Designing a nanobody against an alphaproteobacterial helix-turn-helix protein

The chemical problem at this site is that one binder has to cover quite different surfaces. The target, a helix-turn-helix protein from Alphaproteobacteria, presents helices with hydrophobic and acidic side chains close together, next to a loop rich in positive charge.

Target sequence: MSITAAQCRAARGLIGWSQGDLCEAADVGRATLANFELEKSTPYERTLRDVRAALESAGVMFIDQNGNGPGVRLRDRTKGT

Starting nanobody: QVQLVESGGGLVQAGASLRLSCAASGSTLSKPTHVMGWYRQAPGKQRELVAAILVISGFTNYADSVKGRFTISRDRAKNMVYLQMNSLKPEDTAVYYCNFAESWLPDAPESWGQGTQVTVSS

A model of the two together, with the target as the first chain:
Amino acid sequence: MSITAAQCRAARGLIGWSQGDLCEAADVGRATLANFELEKSTPYERTLRDVRAALESAGVMFIDQNGNGPGVRLRDRTKGT
Amino acid sequence: QVQLVESGGGLVQAGASLRLSCAASGSTLSKPTHVMGWYRQAPGKQRELVAAILVISGFTNYADSVKGRFTISRDRAKNMVYLQMNSLKPEDTAVYYCNFAESWLPDAPESWGQGTQVTVSS
């Protein structure tokens, strides 16, 4: 499932990542990510999956459908082992 | 492979403070997904997360029971993670384990320290 530019910006903010951090984690070019977040271009589907997966690996959960559109939240790490 | 060594535990009175330290060696904490944290386990209970930090960004997450009392921090240059524990309560008594994980995901590869005892007397 693809993410939106707005979700990407919000997710980075939740976990304190710069665009550079996300680029490193997702193995995505800086210009590609910057243009995506500025809504100047839509990257290939594989690139969007890589961006999404990197953010999920850092604790972000994406909300793809609700009555108010897509959103993001933090994954709860506080569970019993 | 990351090796973790905890220190700083001990016996203290309720209301006191302790600072735990965890030294990581054997690899660098170099990826934005890398997580370090502290877990604790009291006798007869399951191990529970106390605090976690994304090492590169400094983003933190805390168990509700310790919010406002405990602070996790890191020193990236020294590969150290710390847990400042203020206003300690008897229910904080546990073995505290340092943890490293390659990501926030539950199945991510991880490493554990051997643990340090914290005992809080009333």

Every structure and change in binding described here is a computed prediction, not a measurement. Numbering is sequential along each chain, with no antibody scheme.

At the start, binder P32 in CDR1 rests against target W17, CDR2 covers target L14 to G16, and binder W104 in CDR3 lies between target A58 and R75. Each step is compared with the parent sequence, meaning the best design so far.

1. The thing to know about S57L with P106D is that the pair greatly weakens the predicted interaction. In the parent sequence, binder S57 (CDR2) hydrogen-bonds to the backbone of target I15, and binder P106 (CDR3) leans on target R75. The variant cannot be placed reliably, and neither swap can be blamed alone.

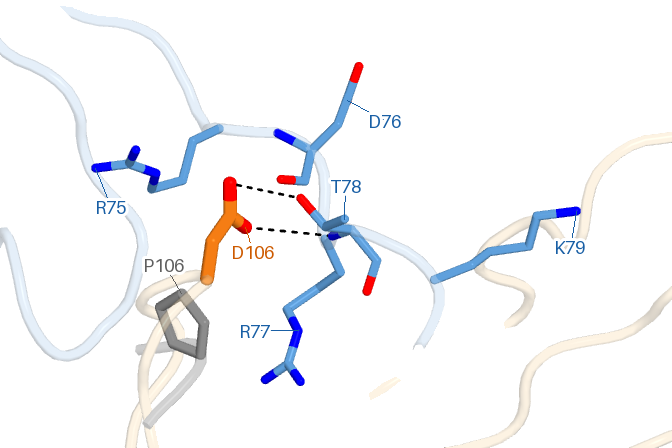
P106D near target R75, R77 and K79, with the old side chain gray, the new one orange and target residues blue. In every panel, a dashed line is a polar contact in that particular model; the discussion ignores those that don't recur across predictions.

2. Once P32I and W104D are made, the modelled interaction is undermined. Both original residues combine packing with backbone hydrogen bonds, P32 to target W17 and W104 to target S57. Losing proline's rigidity or tryptophan's broad ring could matter, but the variant's position is too uncertain to tell.

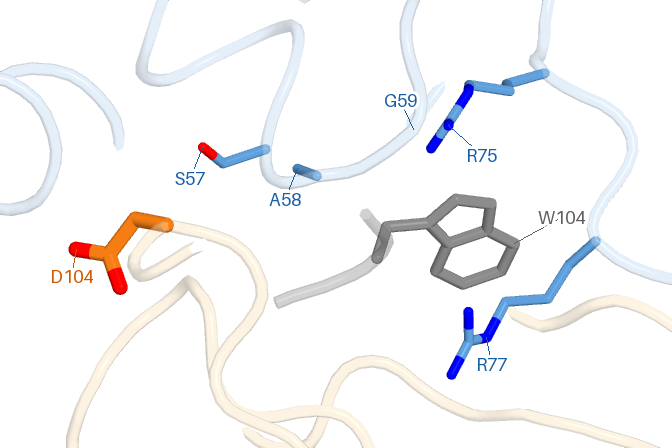
W104D, laid onto the earlier design's pose, with target S57, A58, G59, R75 and R77.

3. For the L105Q variant, predicted binding is stronger than that of the parent sequence. This CDR3 residue still touches target S57, and its new amide hydrogen-bonds to the backbone of target E56, which a leucine side chain cannot do. The whole binder also shifts, bringing its L54 onto target I15, so the gain may not be purely local. The swap is kept.

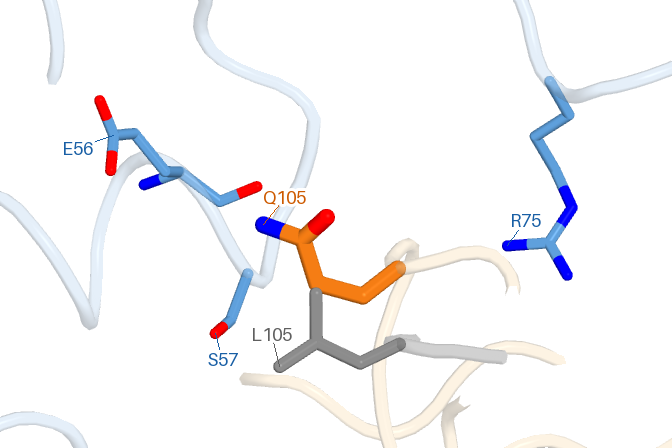
L105Q with target E56, S57 and R75.

4. The thing to know about N61Y is that it weakens predicted binding. Either side chain at this CDR2 position touches target L74, but binder L54, F59 and E110 lose contact with target I15, V72 and K79 respectively. The larger ring may nudge the interface out of place, and asparagine stays.

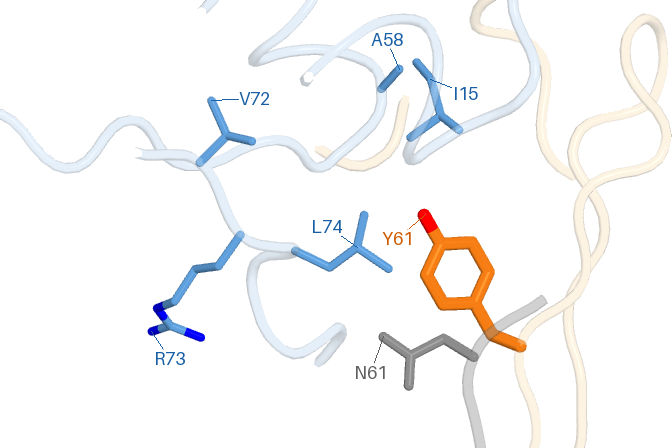
N61Y with target I15, V72 and L74.

5. Once P32Q is made, the computed interaction is severely undermined. Binder P32 fits against target W17, D21 and E24, whereas the glutamine variant finds no dependable placement. This swap stands alone, suggesting that proline's compact shape or its restraint on CDR1 matters.

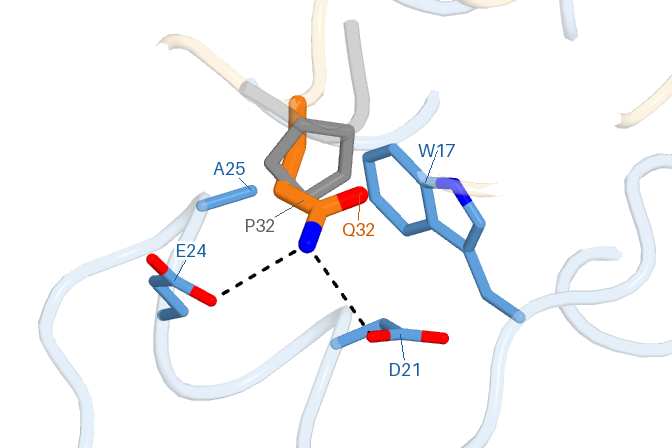
P32Q with target W17, D21, E24 and A25.

6. For the variant carrying W104L and E110T, expected binding is far weaker than the parent's. These CDR3 swaps remove both the ring lying over target A58 and G59 and the carboxylate paired with target K79. With no trustworthy arrangement to inspect, their effects cannot be separated.

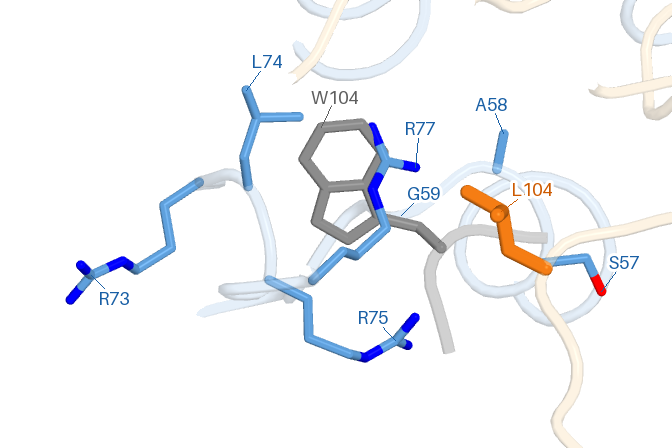
W104L with target S57, A58, G59 and R75.

7. The thing to know about I56R is that it strengthens the predicted interaction. Isoleucine at this CDR2 position only grazes target D21, while arginine forms salt bridges with target D21 and E24. A long, positive side chain plausibly suits this acidic helix face, and it joins the parent sequence.

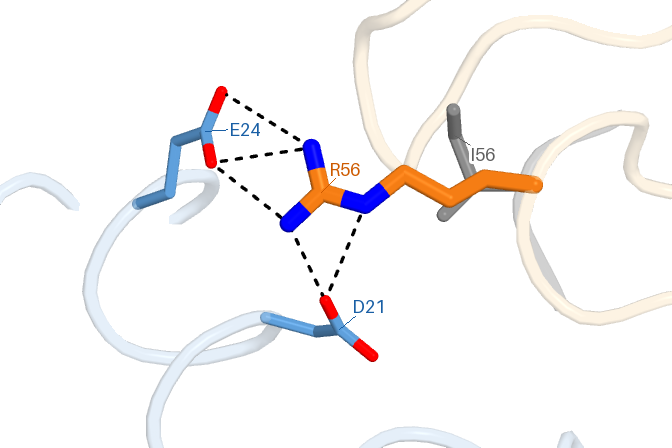
I56R with target D21 and E24.

8. Once W104Q is made, the modelled interaction is weakened. Glutamine keeps the backbone hydrogen bond to target S57, still touches target A58 and G59, and adds hydrogen bonds with target R75. Those polar contacts apparently cannot replace the broad aromatic surface, so tryptophan stays.

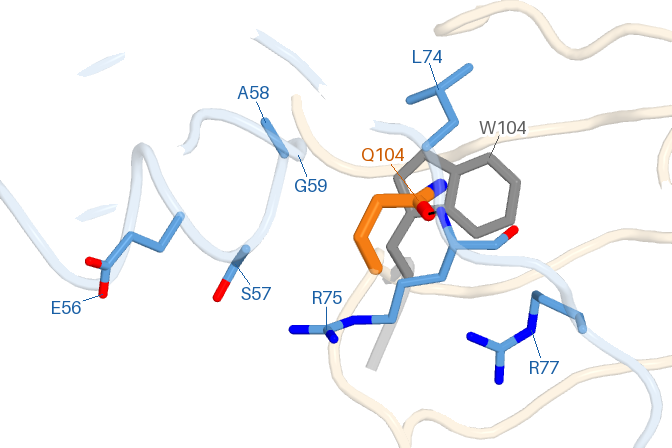
W104Q with target S57, A58, G59 and R75.

9. With P106D alone, predicted binding is about on par with that of the parent sequence. Proline only brushes target R77 and K79, whereas aspartate forms a salt bridge with target R73 and its backbone bonds to target R77. The cost of stripping water from the charges may cancel the benefit. The swap is not kept, but it casts suspicion on S57L in step 1, although the parent differed then.

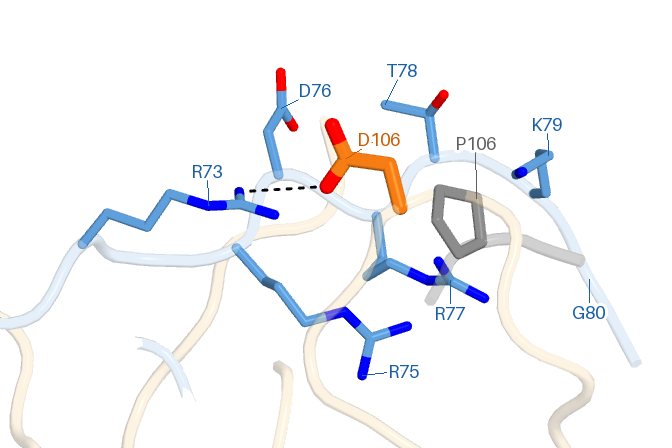
P106D with target R73, R77 and K79.

10. The thing to know about S57R with E110M is that predicted binding falls sharply. The new arginine pairs with target D21 but gives up serine's hydrogen bond to the backbone of target I15. Methionine loses glutamate's salt bridge to target R77, and binder P32 loses its backbone bond to target W17. Either swap could be responsible.

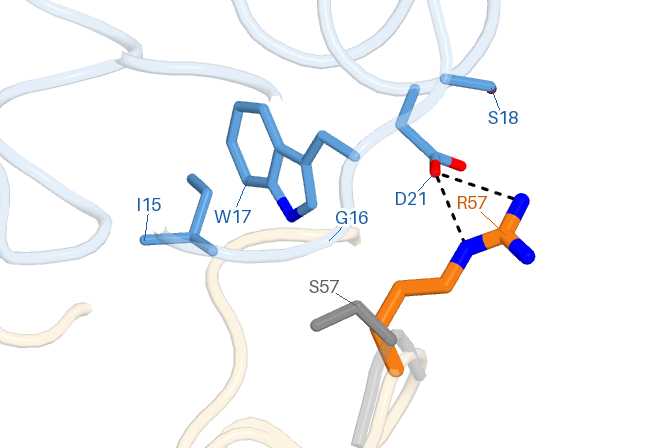
S57R with target I15, G16 and D21.

11. Once N99I is made, the computed interaction is undermined. Asparagine at this CDR3 position scarcely reaches target R77, and isoleucine makes no consistent contact. The binder shifts, however, pulling its L54 off target I15 and breaking the salt bridge from its E110 to target R77. Binder N99 may help hold the loop in shape.

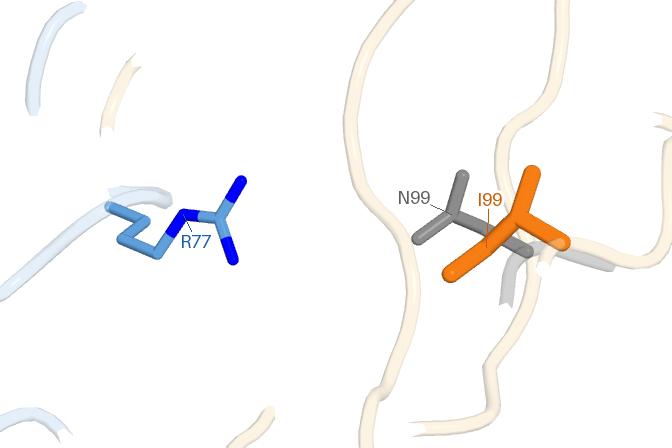
N99I with target R77.

12. For the variant with L54F and S57M, predicted binding is much weaker than the parent's. Beforehand, binder L54 nestles against target I15 and A58, with binder S57 beside target G16. Both swaps add bulk to CDR2, so crowding is plausible, but no reliable placement emerges to confirm it.

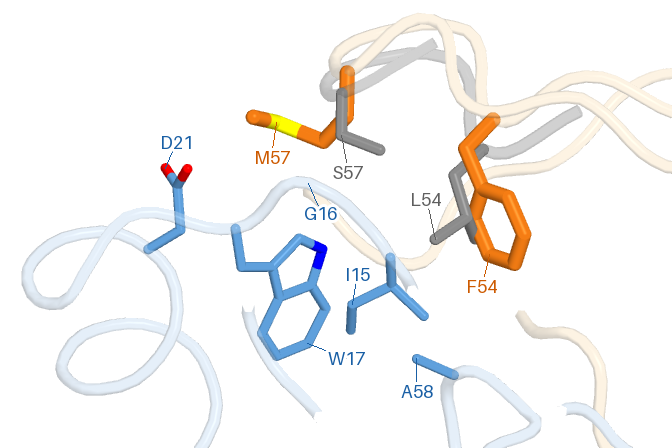
S57M and L54F with target I15, G16, W17 and A58.

13. The thing to know about L54I is that it greatly weakens the modelled interaction. Isoleucine keeps leucine's contact with target I15 but loses target A58. Branching closer to the backbone may fit poorly here, though so small a contact change hardly explains the size of the drop.

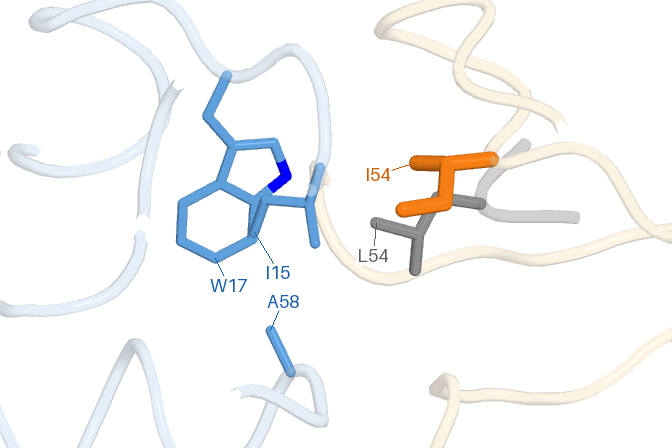
L54I with target I15, W17 and A58.

14. Once T33L and F59R are made, the predicted interaction is strengthened. In CDR1, threonine touches only target W17, while leucine also reaches target A25, S57 and A58, apparently filling a largely nonpolar patch. In CDR2, arginine keeps phenylalanine's contacts with target I15 and L74 and adds a hydrogen bond to the backbone of target L14. Binder L54 meanwhile trades target I15 and A58 for W17. Both swaps go forward, their separate contributions unknown.

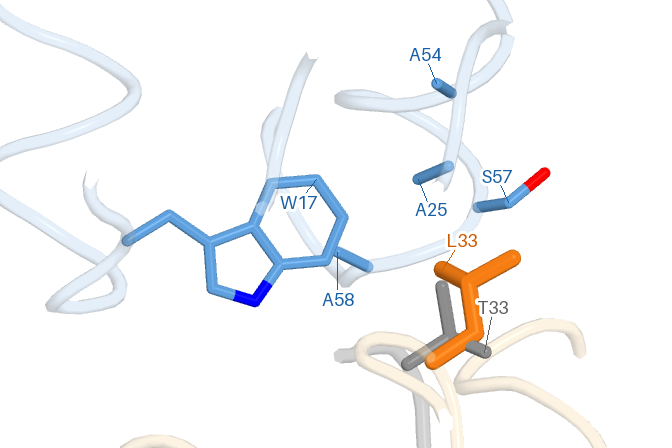
T33L with target W17, A25, S57 and A58.

15. For the variant with P32T and L54F, expected binding falls far below that of the parent sequence. Both original residues touch target W17, and the variant has no convincing position on the target. This fits the earlier sensitivity at both positions without isolating either swap.

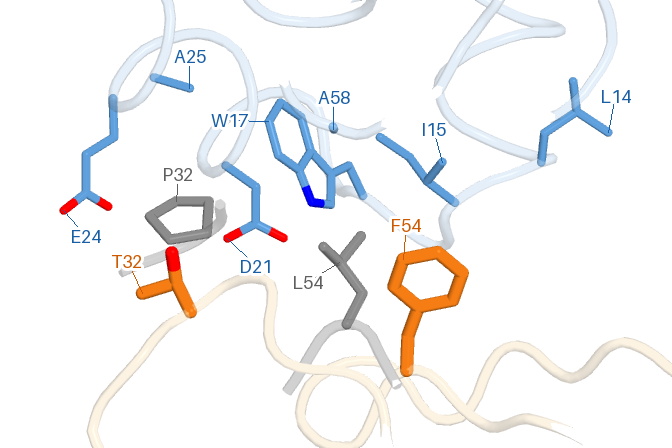
P32T and L54F with target I15, W17, D21 and E24.

16. The thing to know about Q105L is that it leaves the predicted interaction about the same. Returning to leucine removes a hydrogen bond to target R75 but preserves the contact with target S57 and the backbone bond to target R77. Glutamine stays, though its advantage in step 3 seems to depend on the surrounding sequence.

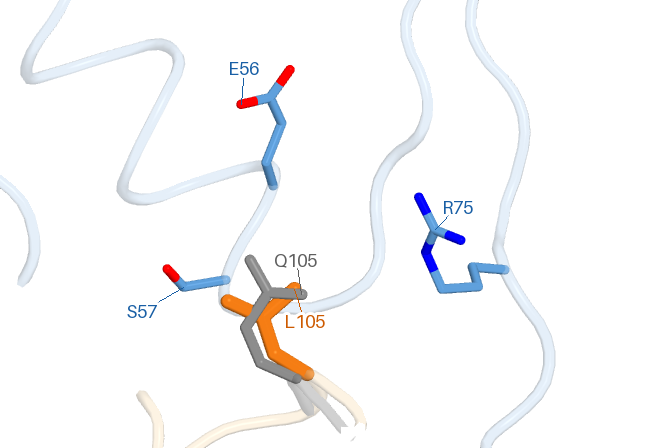
Q105L with target E56, S57 and R75.

17. Once A101Q is made, the modelled interaction is badly undermined. Alanine in CDR3 just skims target R77, and glutamine hydrogen-bonds to it. However, binder A52 and N61 lose their own contacts with that arginine, and binder L54 leaves target W17. The longer side chain may disrupt more than its new bond repays.

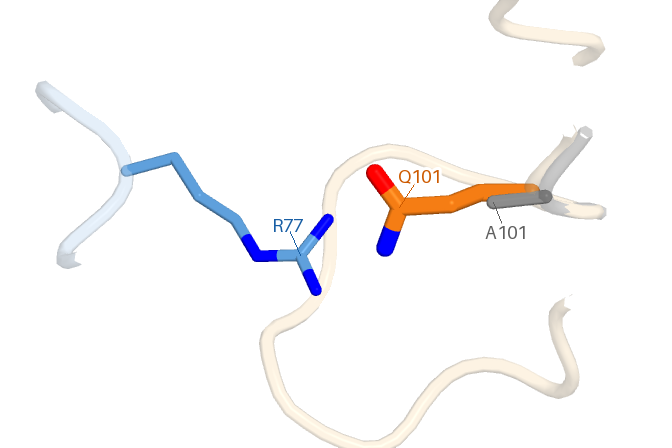
A101Q with target R77.

18. For the N99G variant, predicted binding is far weaker than the parent's. Only a glancing contact with target R77 disappears locally, but binder A52, L54 and N61 lose the same contacts as in step 17. Since isoleucine also fares worse here, asparagine probably has a structural role that neither replacement fills.

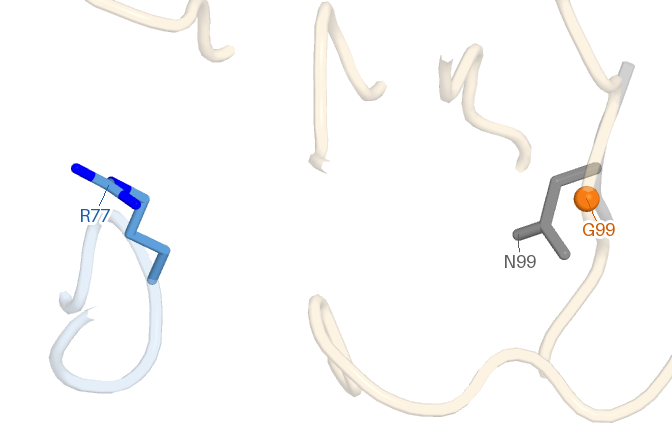
N99G with target R77.

The best design overall comes from step 14 and carries T33L, I56R, F59R and L105Q. It is predicted to bind far better than the starting nanobody, with moderate confidence in the modelled interface.

Final sequence: QVQLVESGGGLVQAGASLRLSCAASGSTLSKPLHVMGWYRQAPGKQRELVAAILVRSGRTNYADSVKGRFTISRDRAKNMVYLQMNSLKPEDTAVYYCNFAESWQPDAPESWGQGTQVTVSS

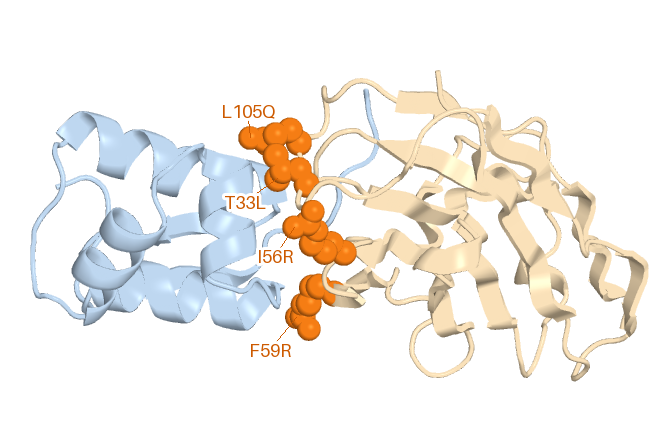
The whole final complex, with the target pale blue, the binder pale orange and side chains that differ from the start as orange spheres.

The predictions favor close nonpolar packing around target W17, supplied by proline at binder position 32 and leucines at 33 and 54. They also favor tryptophan at binder position 104, lying over target A58 and G59 with its backbone bonded to target S57. Around these, they favor arginine at binder 56 for target D21 and E24, and hydrogen-bond donors facing the backbone of target L14 and I15, namely binder R59 and the small S57. Binder L33 and R59 are supported only as a pair. Positions 105 and 106 of the binder are more tolerant, accepting glutamine or leucine and proline or aspartate respectively in the later designs.

The predictions argue against replacing binder P32, L54 or W104, enlarging binder N61 or A101, or changing binder N99 just because it hardly touches the target. Adding bulk at binder S57 and removing the charge of binder E110 also look risky, though those swaps never appear alone. On this surface, a new hydrogen bond or salt bridge is not enough to improve predicted binding, so weigh each against the packing and backbone contacts it displaces.